The target is a clathrin/coatomer adaptor adaptin-like N-terminal domain-containing protein from Agaricomycetes.

Target sequence: MDVPFLSSGAMSRAHYALVRNVEDATSPPMADQYLLEEVENIRSRLSRPTSARQTKECLITLLYCSMNCTVPLPSLECALPHALNLAEAGKSVQDKRIGYLYCVDMMPKSHELQLMLVNTLRKDIEALEVSRICLALDVLIQDPSEDVVPAIRDRLQDLLSHNSSTSCTTARVASLQIA

Starting minibinder sequence: RRRRFFDSPEDRRERLERMPRIMSFLGVDMSGFDPDFLPGSSSFLGRLLALLASDDPEAIREFLKSYRRYKRS

Predicted structure:
């Protein structure tokens, strides 16, 4: 297995070690054991105060585990408040994107935090920064919500109509309306 | 009922369909990617997801180019 491995240090050693162990596992049950163990390690880590960087790394590794484990995983809902906080308060658009991705992919539609997710998206769509607006639109395009689009309808029309909006924003609003 | 679960073939297919949607959400062109490549994809997914932490879309694109050449060989 010689796929180039980027060792830029963007992730902790634990993530890369997990990926290698799963890749080198001689059977699916062995790979699943590595994944289950790391899920429990991450749940423990998230029960303590964590930095935004640590949260981001945990969420990425949990997404990896959720895609690769062949047996049921423990509920990953314990990470949802952390993901939501990263989506709301992340310092970069990419950090926020990771938080939103986790929420969209992992949060059941009946979950109590859905209302908080709606509010976070509204804040970003109502922001001045084009990057935040585009991010929130990207989330809605990939995960349309019957609760969010009606609540922001006036803002969407403002972005199309009155605007000095960018072509990036306009294209995204058009894609959302088709969806 | 829940977004994720269980060992059923349907649950595995959902995960494979998740991957292209997630990559599209992240702005990554997945044309030419084989979504049925699950066993080898654990290494691919782990490295691709790690690149998200780098906040570098060009690094993601270069990784995908390298991976395509590797799988063709």
């Amino acid at each position: 297995m010689d796929v180039p491995f980027l060792s830029s240090g963007a992730m902790s050693r634990a993530h890369y070690a997990l990926v290698r162990n799963v890749e080198d596992a001689t059977s699916p049950p062995m790979a699943d054991q590595y994944l289950l163990e790391e899920v429990e390690n991450i749940r423990s880590r998230l029960s303590r105060p964590t930095s935004a960087r640590q949260t981001k790394e945990c969420l990425i590794t949990l997404l990896y585990c959720s895609m690769n484990c062949t047996v049921p995983l423990p509920s990953l809902e314990c990470a949802l408040p952390h993901a939501l906080n990263l989506a709301e308060a992340g310092k970069s658009v990419q950090d926020k994107r990771i938080g939103y991705l986790y929420c969209v992919d992992m949060m059941p539609k009946s979950h109590e935090l859905q209302l908080m997710l709606v509010n976070t998206l509204r804040k970003d769509i109502e922001a001045l920064e084009v990057s935040r607006i585009c991010l929130a639109l990207d989330v809605l395009i990939q995960d349309p919500s019957e609760d969010v689009v009606p609540a922001i309808r006036d803002r969407l029309q403002d972005l199309l109509s009155h605007n000095s909006s960018t072509s990036c924003t306009t294209a995204r609003v058009a894609s959302l309306q088709i969806a | 009922r829940r977004r994720r679960f269980f060992d059923s073939p349907e649950d595995r297919r959902e995960r494979l369909e998740r991957m292209p949607r997630i990559m599209s959400f992240l702005g990554v062109d997945m044309s030419g990617f084989d979504p049925d490549f699950l066993p080898g994809s654990s290494s691919f997914l782990g490295r691709l997801l790690a690149l998200l932490a780098s906040d570098d879309p060009e690094a993601i694109r270069e990784f995908l180019k390298s991976y395509r050449r590797y799988k063709r060989s």

Every structure here is a prediction, and every statement about binding is inferred from those models, with nothing measured.

The first candidate changes R to D at position 3 and F to E at position 25 of the starting binder, our initial baseline. R3 has no stable partner, whereas F25, in the binder's first helix, lies against target R97, L101, V139 and Q142 and hydrogen-bonds to R97 through its backbone. The pair is expected to hurt, and the model cannot place the binder reliably. Trading an aromatic ring for a carboxylate on a partly nonpolar surface is the likelier cause, although the substitutions are not tested separately.

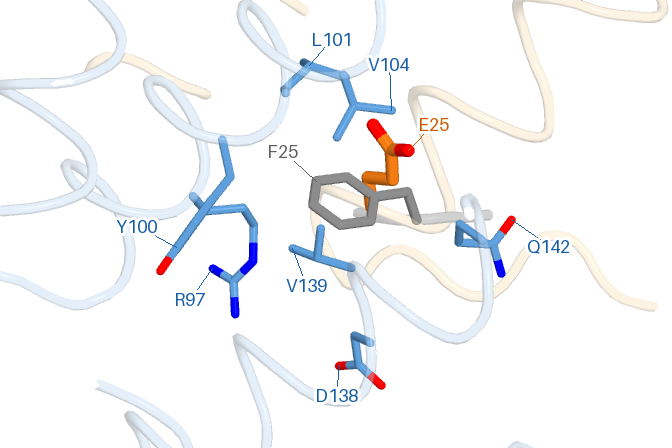
F to E at binder position 25, near target R97, L101, V139 and Q142, with the old side chain gray, the new one orange and the target's residues blue. Throughout, dashed lines are the polar contacts of just the one model drawn; some don't hold up in repeat predictions, and the text doesn't count them.

Next come R to Q at position 15 and Y to F at position 70. Binder R15, in the first helix, rests on target M67, and Y70, in the third, touches target M1, D2 and V3. This candidate ranks about level with the baseline and is not kept. The pose shifts, Q15 stays on M67 and hydrogen-bonds to its backbone, and F70 has no lasting contact. Either the gain and loss cancel or neither matters much.

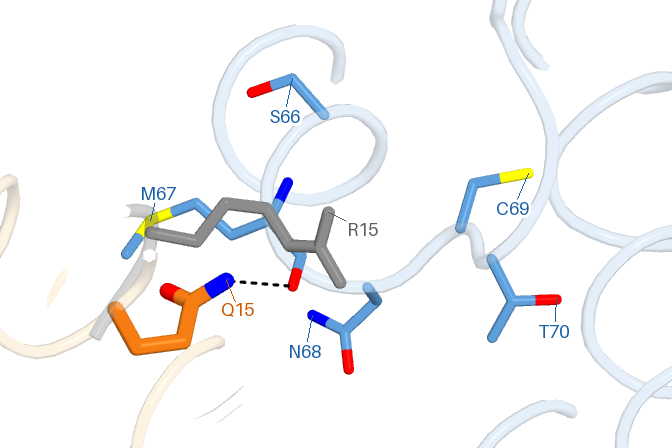
R to Q at binder position 15, with target S66, M67 and N68.

A single substitution follows, L to K at position 49, where the leucine in the binder's second helix nestles against target L63 and Y64. The candidate is expected to be a weaker binder, and it yields no trustworthy pose. A lysine pushed against this hydrophobic patch would probably have to shed water from its charge with little compensation.

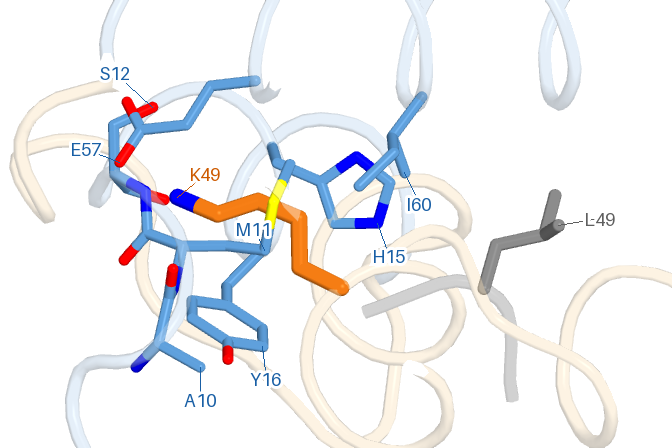
L to K at binder position 49, overlaid on the earlier pose, with target M11, H15, Y16 and I60.

The next candidate combines L to R at position 45, A to E at position 53 and D to E at position 55. In the baseline, L45 touches target M67, A53 sits against target A10 and M11, and the loop residue D55 meets target Q94. It scores below the baseline, with its placement uncertain. Two nonpolar contact residues have become larger and charged, which plausibly disrupts the fit of the second helix, but no one substitution can be blamed.

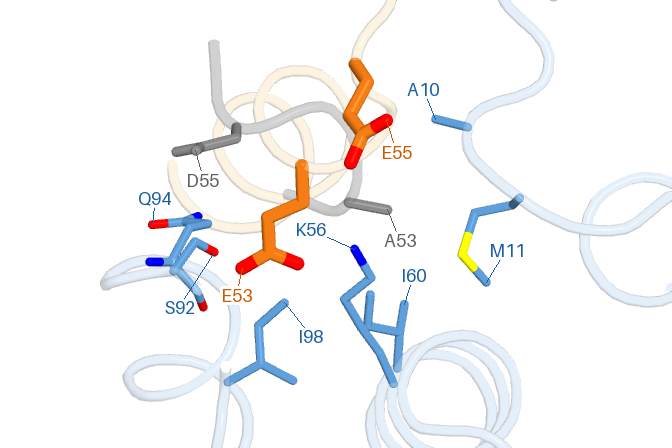
A to E at binder position 53 and D to E at position 55, overlaid on the earlier pose, with target A10, M11 and Q94.

Now R to Q at position 15 is tried alone, replacing the arginine that rests on target M67. The ranking is essentially unchanged, and the baseline stays. Q15 only grazes M67, while binder F25 picks up target Y100. Taken with the earlier pair, this suggests that neither the charge at position 15 nor the hydroxyl of binder Y70 is essential.

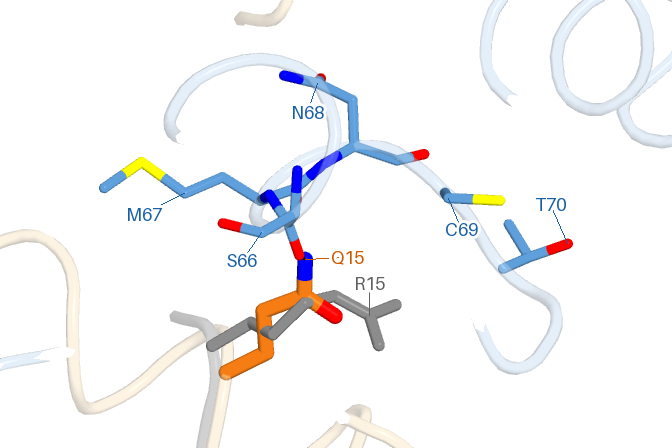
R to Q at binder position 15, beside target M67 and its neighbors from S66 to T70.

In the binder's N-terminal loop, a candidate changes R to Y at position 4 and F to I at position 6. R4 lies on target M106, and F6 brushes target P72. The pair is computed to be roughly neutral and is set aside. Neither new residue holds a contact; elsewhere, binder F25 gains target Y100 and binder A53 loses target A10. The loop's original contacts appear to contribute little.

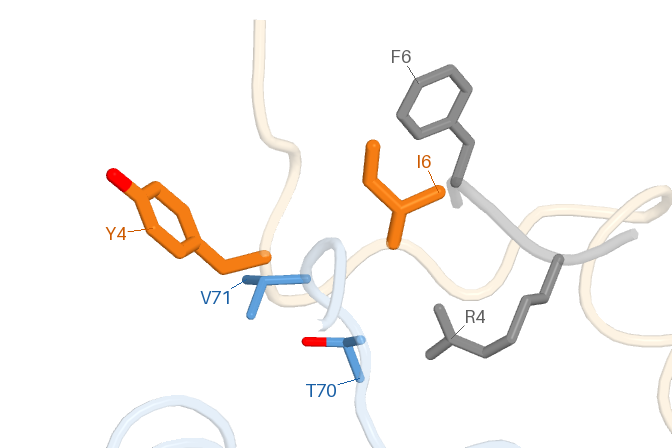
R to Y at binder position 4 and F to I at position 6, with the old binder overlaid on the new pose near target T70 and V71.

Another pair is R to E at position 21 and S to Q at position 42. Binder R21 only skims target Q142, and S42, in the second helix, makes light contact with target V19, V22, E23, Y64 and N68. The candidate ranks worse, and no dependable pose emerges. Such faint contacts explain little, though glutamate might be repelled by target D105, or glutamine might crowd the space around position 42.

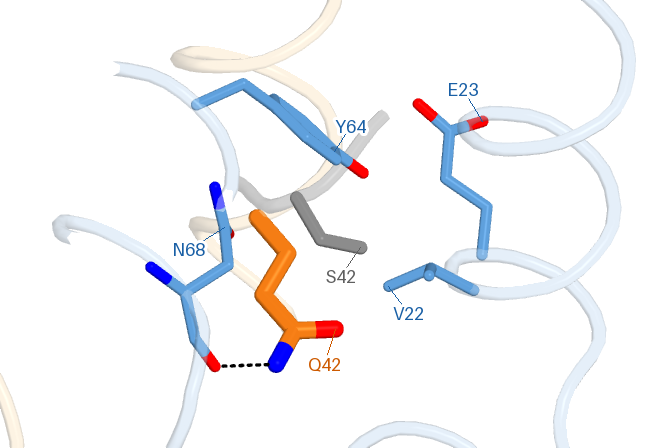
S to Q at binder position 42, with target V22, E23, Y64 and N68.

Three substitutions then fall in the second helix: S to V at position 42, L to T at position 49 and L to I at position 51. S42 has the light contacts just described, L49 rests on target L63 and Y64, and L51 has no regular partner. Together they are computed to be unfavorable, leaving the binding mode unresolved. Threonine may be too short and polar to stand in for L49, and all three new residues are beta-branched, a shape that helices accommodate less readily.

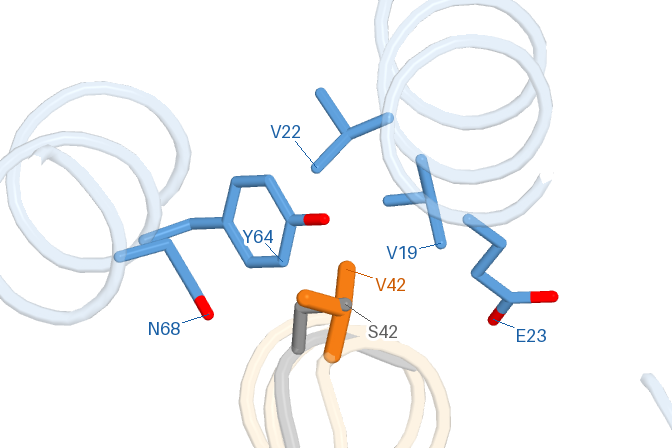
S to V at binder position 42, with target V19, V22, E23, Y64 and N68.

The following candidate has R to F at position 4, L to E at position 49 and L to M at position 52. R4 touches target M106 and L49 touches target L63 and Y64, while L52 lies against target I98 and makes a backbone hydrogen bond to target Q94. It is expected to bind more weakly, and the model settles on no convincing pose. Glutamate at 49 is the natural suspect: since lysine alone also hurts there, the site probably dislikes either charge. The other substitutions may contribute too.

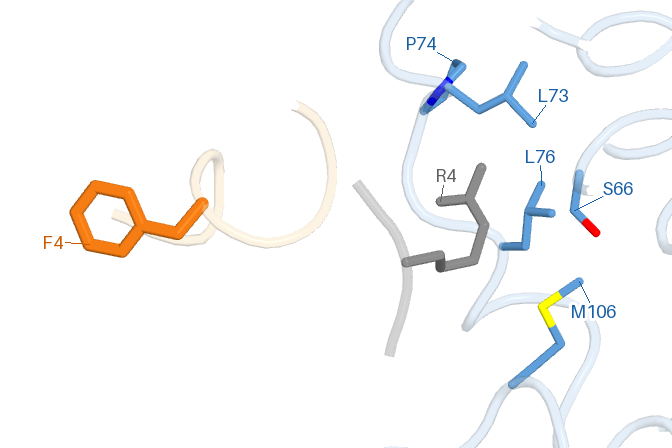
R to F at binder position 4, overlaid on the earlier pose, with target L73, P74 and M106.

Next are S to P at position 42 and R to E at position 69. The serine is in loose contact with target V19, V22, E23, Y64 and N68, and R69, in the third helix, has no consistent contact. This candidate scores above the baseline and replaces it. In a shifted pose, P42 sits firmly against V22, E23 and Y64, binder R21 reaches target V104, and binder S24 reaches target Q142. Proline's compact ring may fill the site and steady the start of the helix. E69 stays clear of the target, but an indirect contribution from it cannot be excluded.

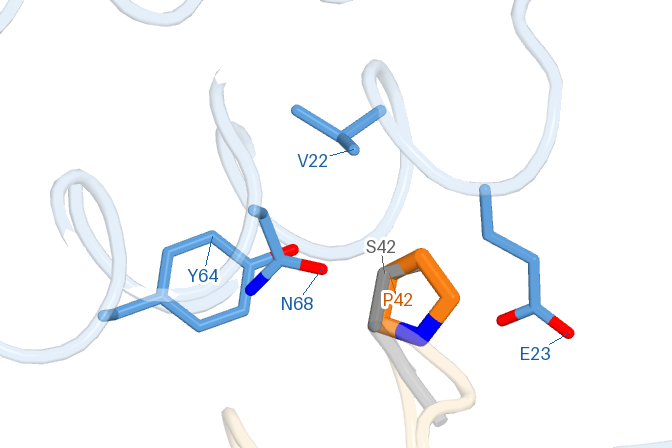
S to P at binder position 42, with target V22, E23, Y64 and N68.

On this new baseline comes G to K at position 46, a glycine in the second helix whose backbone hydrogen-bonds to target H15. The candidate ranks far worse and cannot be placed with any confidence. Having no side chain, glycine probably lets the helix approach the target closely, leaving no room for a long, charged lysine.

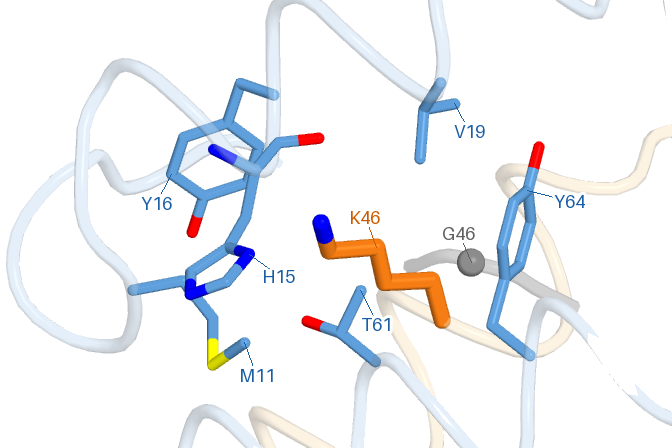
G to K at binder position 46, with target H15, Y16, V19 and Y64.

Another lone substitution is R to L at position 21. In the current pose, this arginine lies along target L101 and V104 and forms a salt bridge with target D105. The change is expected to help and is carried forward. L21 touches L101, V104, D105 and Q142, and binder S54 gains a backbone hydrogen bond to target Q94. Covering the nonpolar surface with leucine seems to be worth more than the salt bridge, which water may weaken.

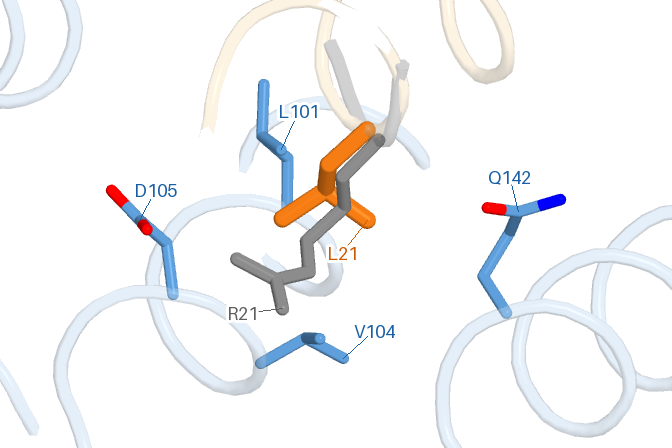
R to L at binder position 21, with target L101, V104, D105 and Q142.

A candidate then pairs S to R at position 24 with L to V at position 45. Binder S24 touches and hydrogen-bonds to target Q142, and L45 now leans on target Y64. It scores about the same, so the baseline holds. R24 preserves both interactions with Q142, and V45 contacts target M67. Binder F5 gains target A31, while binder P42 loses a backbone hydrogen bond to Y64. This looks like an even exchange of contacts.

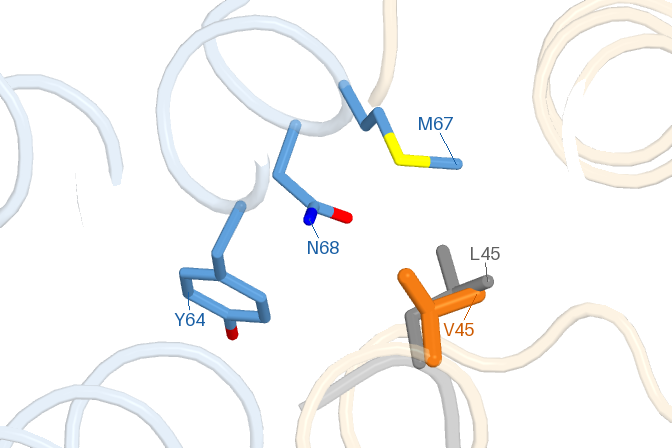
L to V at binder position 45, with target Y64, M67 and N68.

At the binder's N-terminus, R to H at position 1 replaces a residue with no settled contact. It is expected to make little difference and is not adopted. H1 finds no partner either, as one might expect at a mobile chain end.

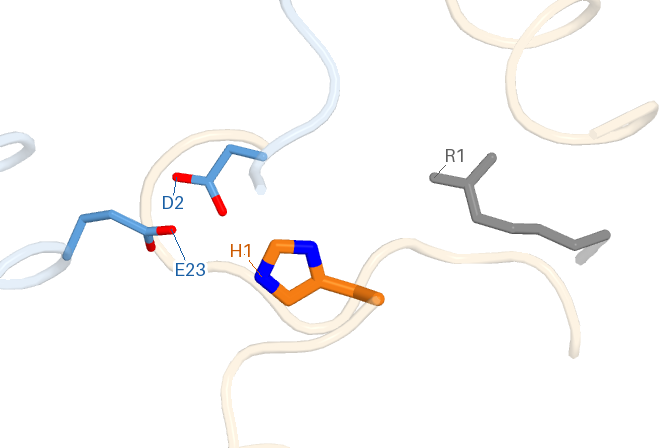
R to H at binder position 1, with the old binder overlaid on the new pose near target D2 and E23.

S to R at position 24 and L to V at position 45 return, joined by S to F at position 66. Binder S24 bonds to target Q142 and L45 touches target Y64, while binder S66, in the third helix, just reaches target V3 and P4. This candidate is expected to be a stronger binder, and all three substitutions enter the baseline. R24 and V45 behave as before, F66 settles against target M1, and binder P42 gains target N68 while again losing its bond to Y64. Because the other two substitutions were neutral together, the comparison credits F66 in this background, perhaps for adding nonpolar contact with the target's N-terminus.

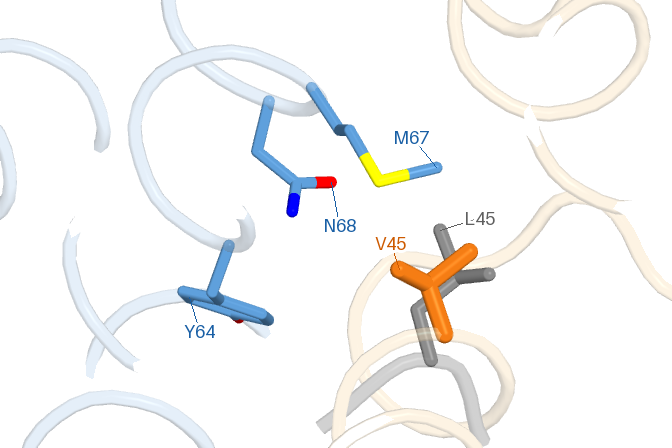
L to V at binder position 45, shown among target Y64, M67 and N68.

The next set is D to I at position 11, L to K at position 49 and S to D at position 73. Binder D11 grazes target T70, L49 still lies on target L63 and Y64, and the terminal S73 makes no persistent contact. The candidate scores far below the baseline, without a credible pose. Lysine at 49 was unfavorable alone and likely is again, though the other two substitutions may deepen the drop.

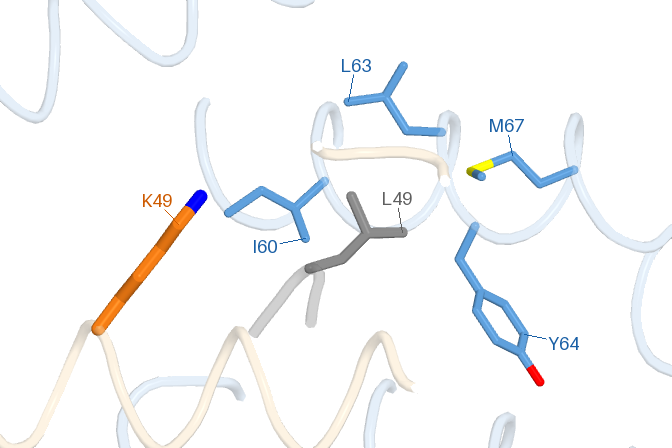
L to K at binder position 49, overlaid on the earlier pose, with target I60, L63, Y64 and M67.

Then come S to L at position 43 and R to A at position 72. Binder S43 touches target E23 and hydrogen-bonds to it through the backbone, while R72 has no stable partner. The pair is computed to be favorable and becomes the baseline. L43 stays against E23 without the hydrogen bond, and A72 remains off the interface. These contacts do not explain the gain. Leucine and alanine both favor helices, so a steadier fold is one possibility.

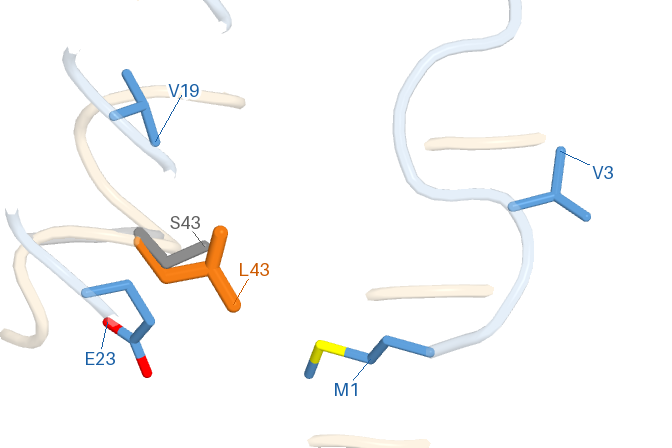
S to L at binder position 43, with target M1, V3, V19 and E23.

R to H at position 1 is tried on this baseline too, where the arginine still has no regular contact. The candidate ranks neither better nor worse to any real degree and is not kept. H1 remains unengaged. Binder D55 gains a hydrogen bond to target Q94, while binder R3 loses one to the backbone of target V22 and binder F6 leaves target A31, apparently with little net effect.

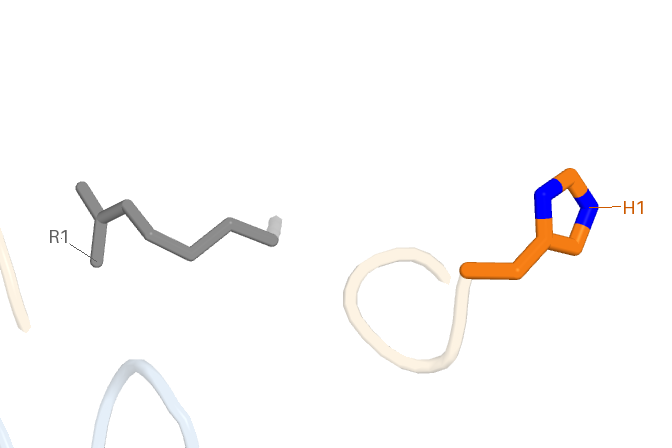
R to H at binder position 1, with the old binder overlaid on the new pose and no target residue near enough to draw.

The best design overall is therefore the one that introduced L43 and A72, and it also carries L21, R24, P42, V45, F66 and E69. It ranks far better than the starting binder, and its interface is predicted with confidence.

Final sequence: RRRRFFDSPEDRRERLERMPLIMRFLGVDMSGFDPDFLPGSPLFVGRLLALLASDDPEAIREFLKFYREYKAS

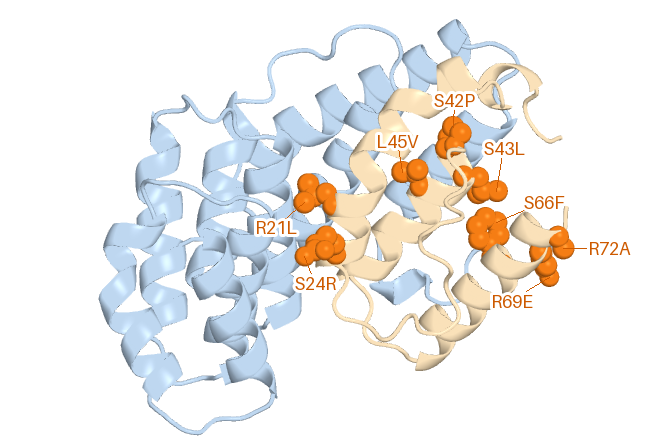
The whole final complex, with the target pale blue, the binder pale orange and the side chains that differ from the start as orange spheres.

For this target, the predictions favor a largely nonpolar face built from the binder's first two helices. In the first, they favor leucine at 21 against target L101 and V104, with an aromatic F25 against target R97, Y100, L101, V139 and Q142. Binder I22 rests on target M67, and binder R18 supplies hydrogen bonds to target S66 and a salt bridge to target D105, although neither position was varied.

In the second helix, the clearest preferences are glycine at 46, beside target H15, and leucine at 49, on target L63 and Y64. Around them, the best design places a compact proline at 42 against target V22 and N68, leucine at 43 by target E23, an aliphatic residue at 45 on target M67, leucine at 52 on target I60, I98 and L101, and alanine at 53 on target M11. Phenylalanine at 66 is also favored, though its contact with target M1 does not persist in the final model. Positions 1 and 15 tolerate the replacements tried, and 24 can reach target Q142 as either serine or arginine.

Above all, the predictions argue against a bulky, charged side chain at 46 and a charged or polar one at 49. With less certainty, because those substitutions came in groups, they also discourage charges at 25, 45 and 53.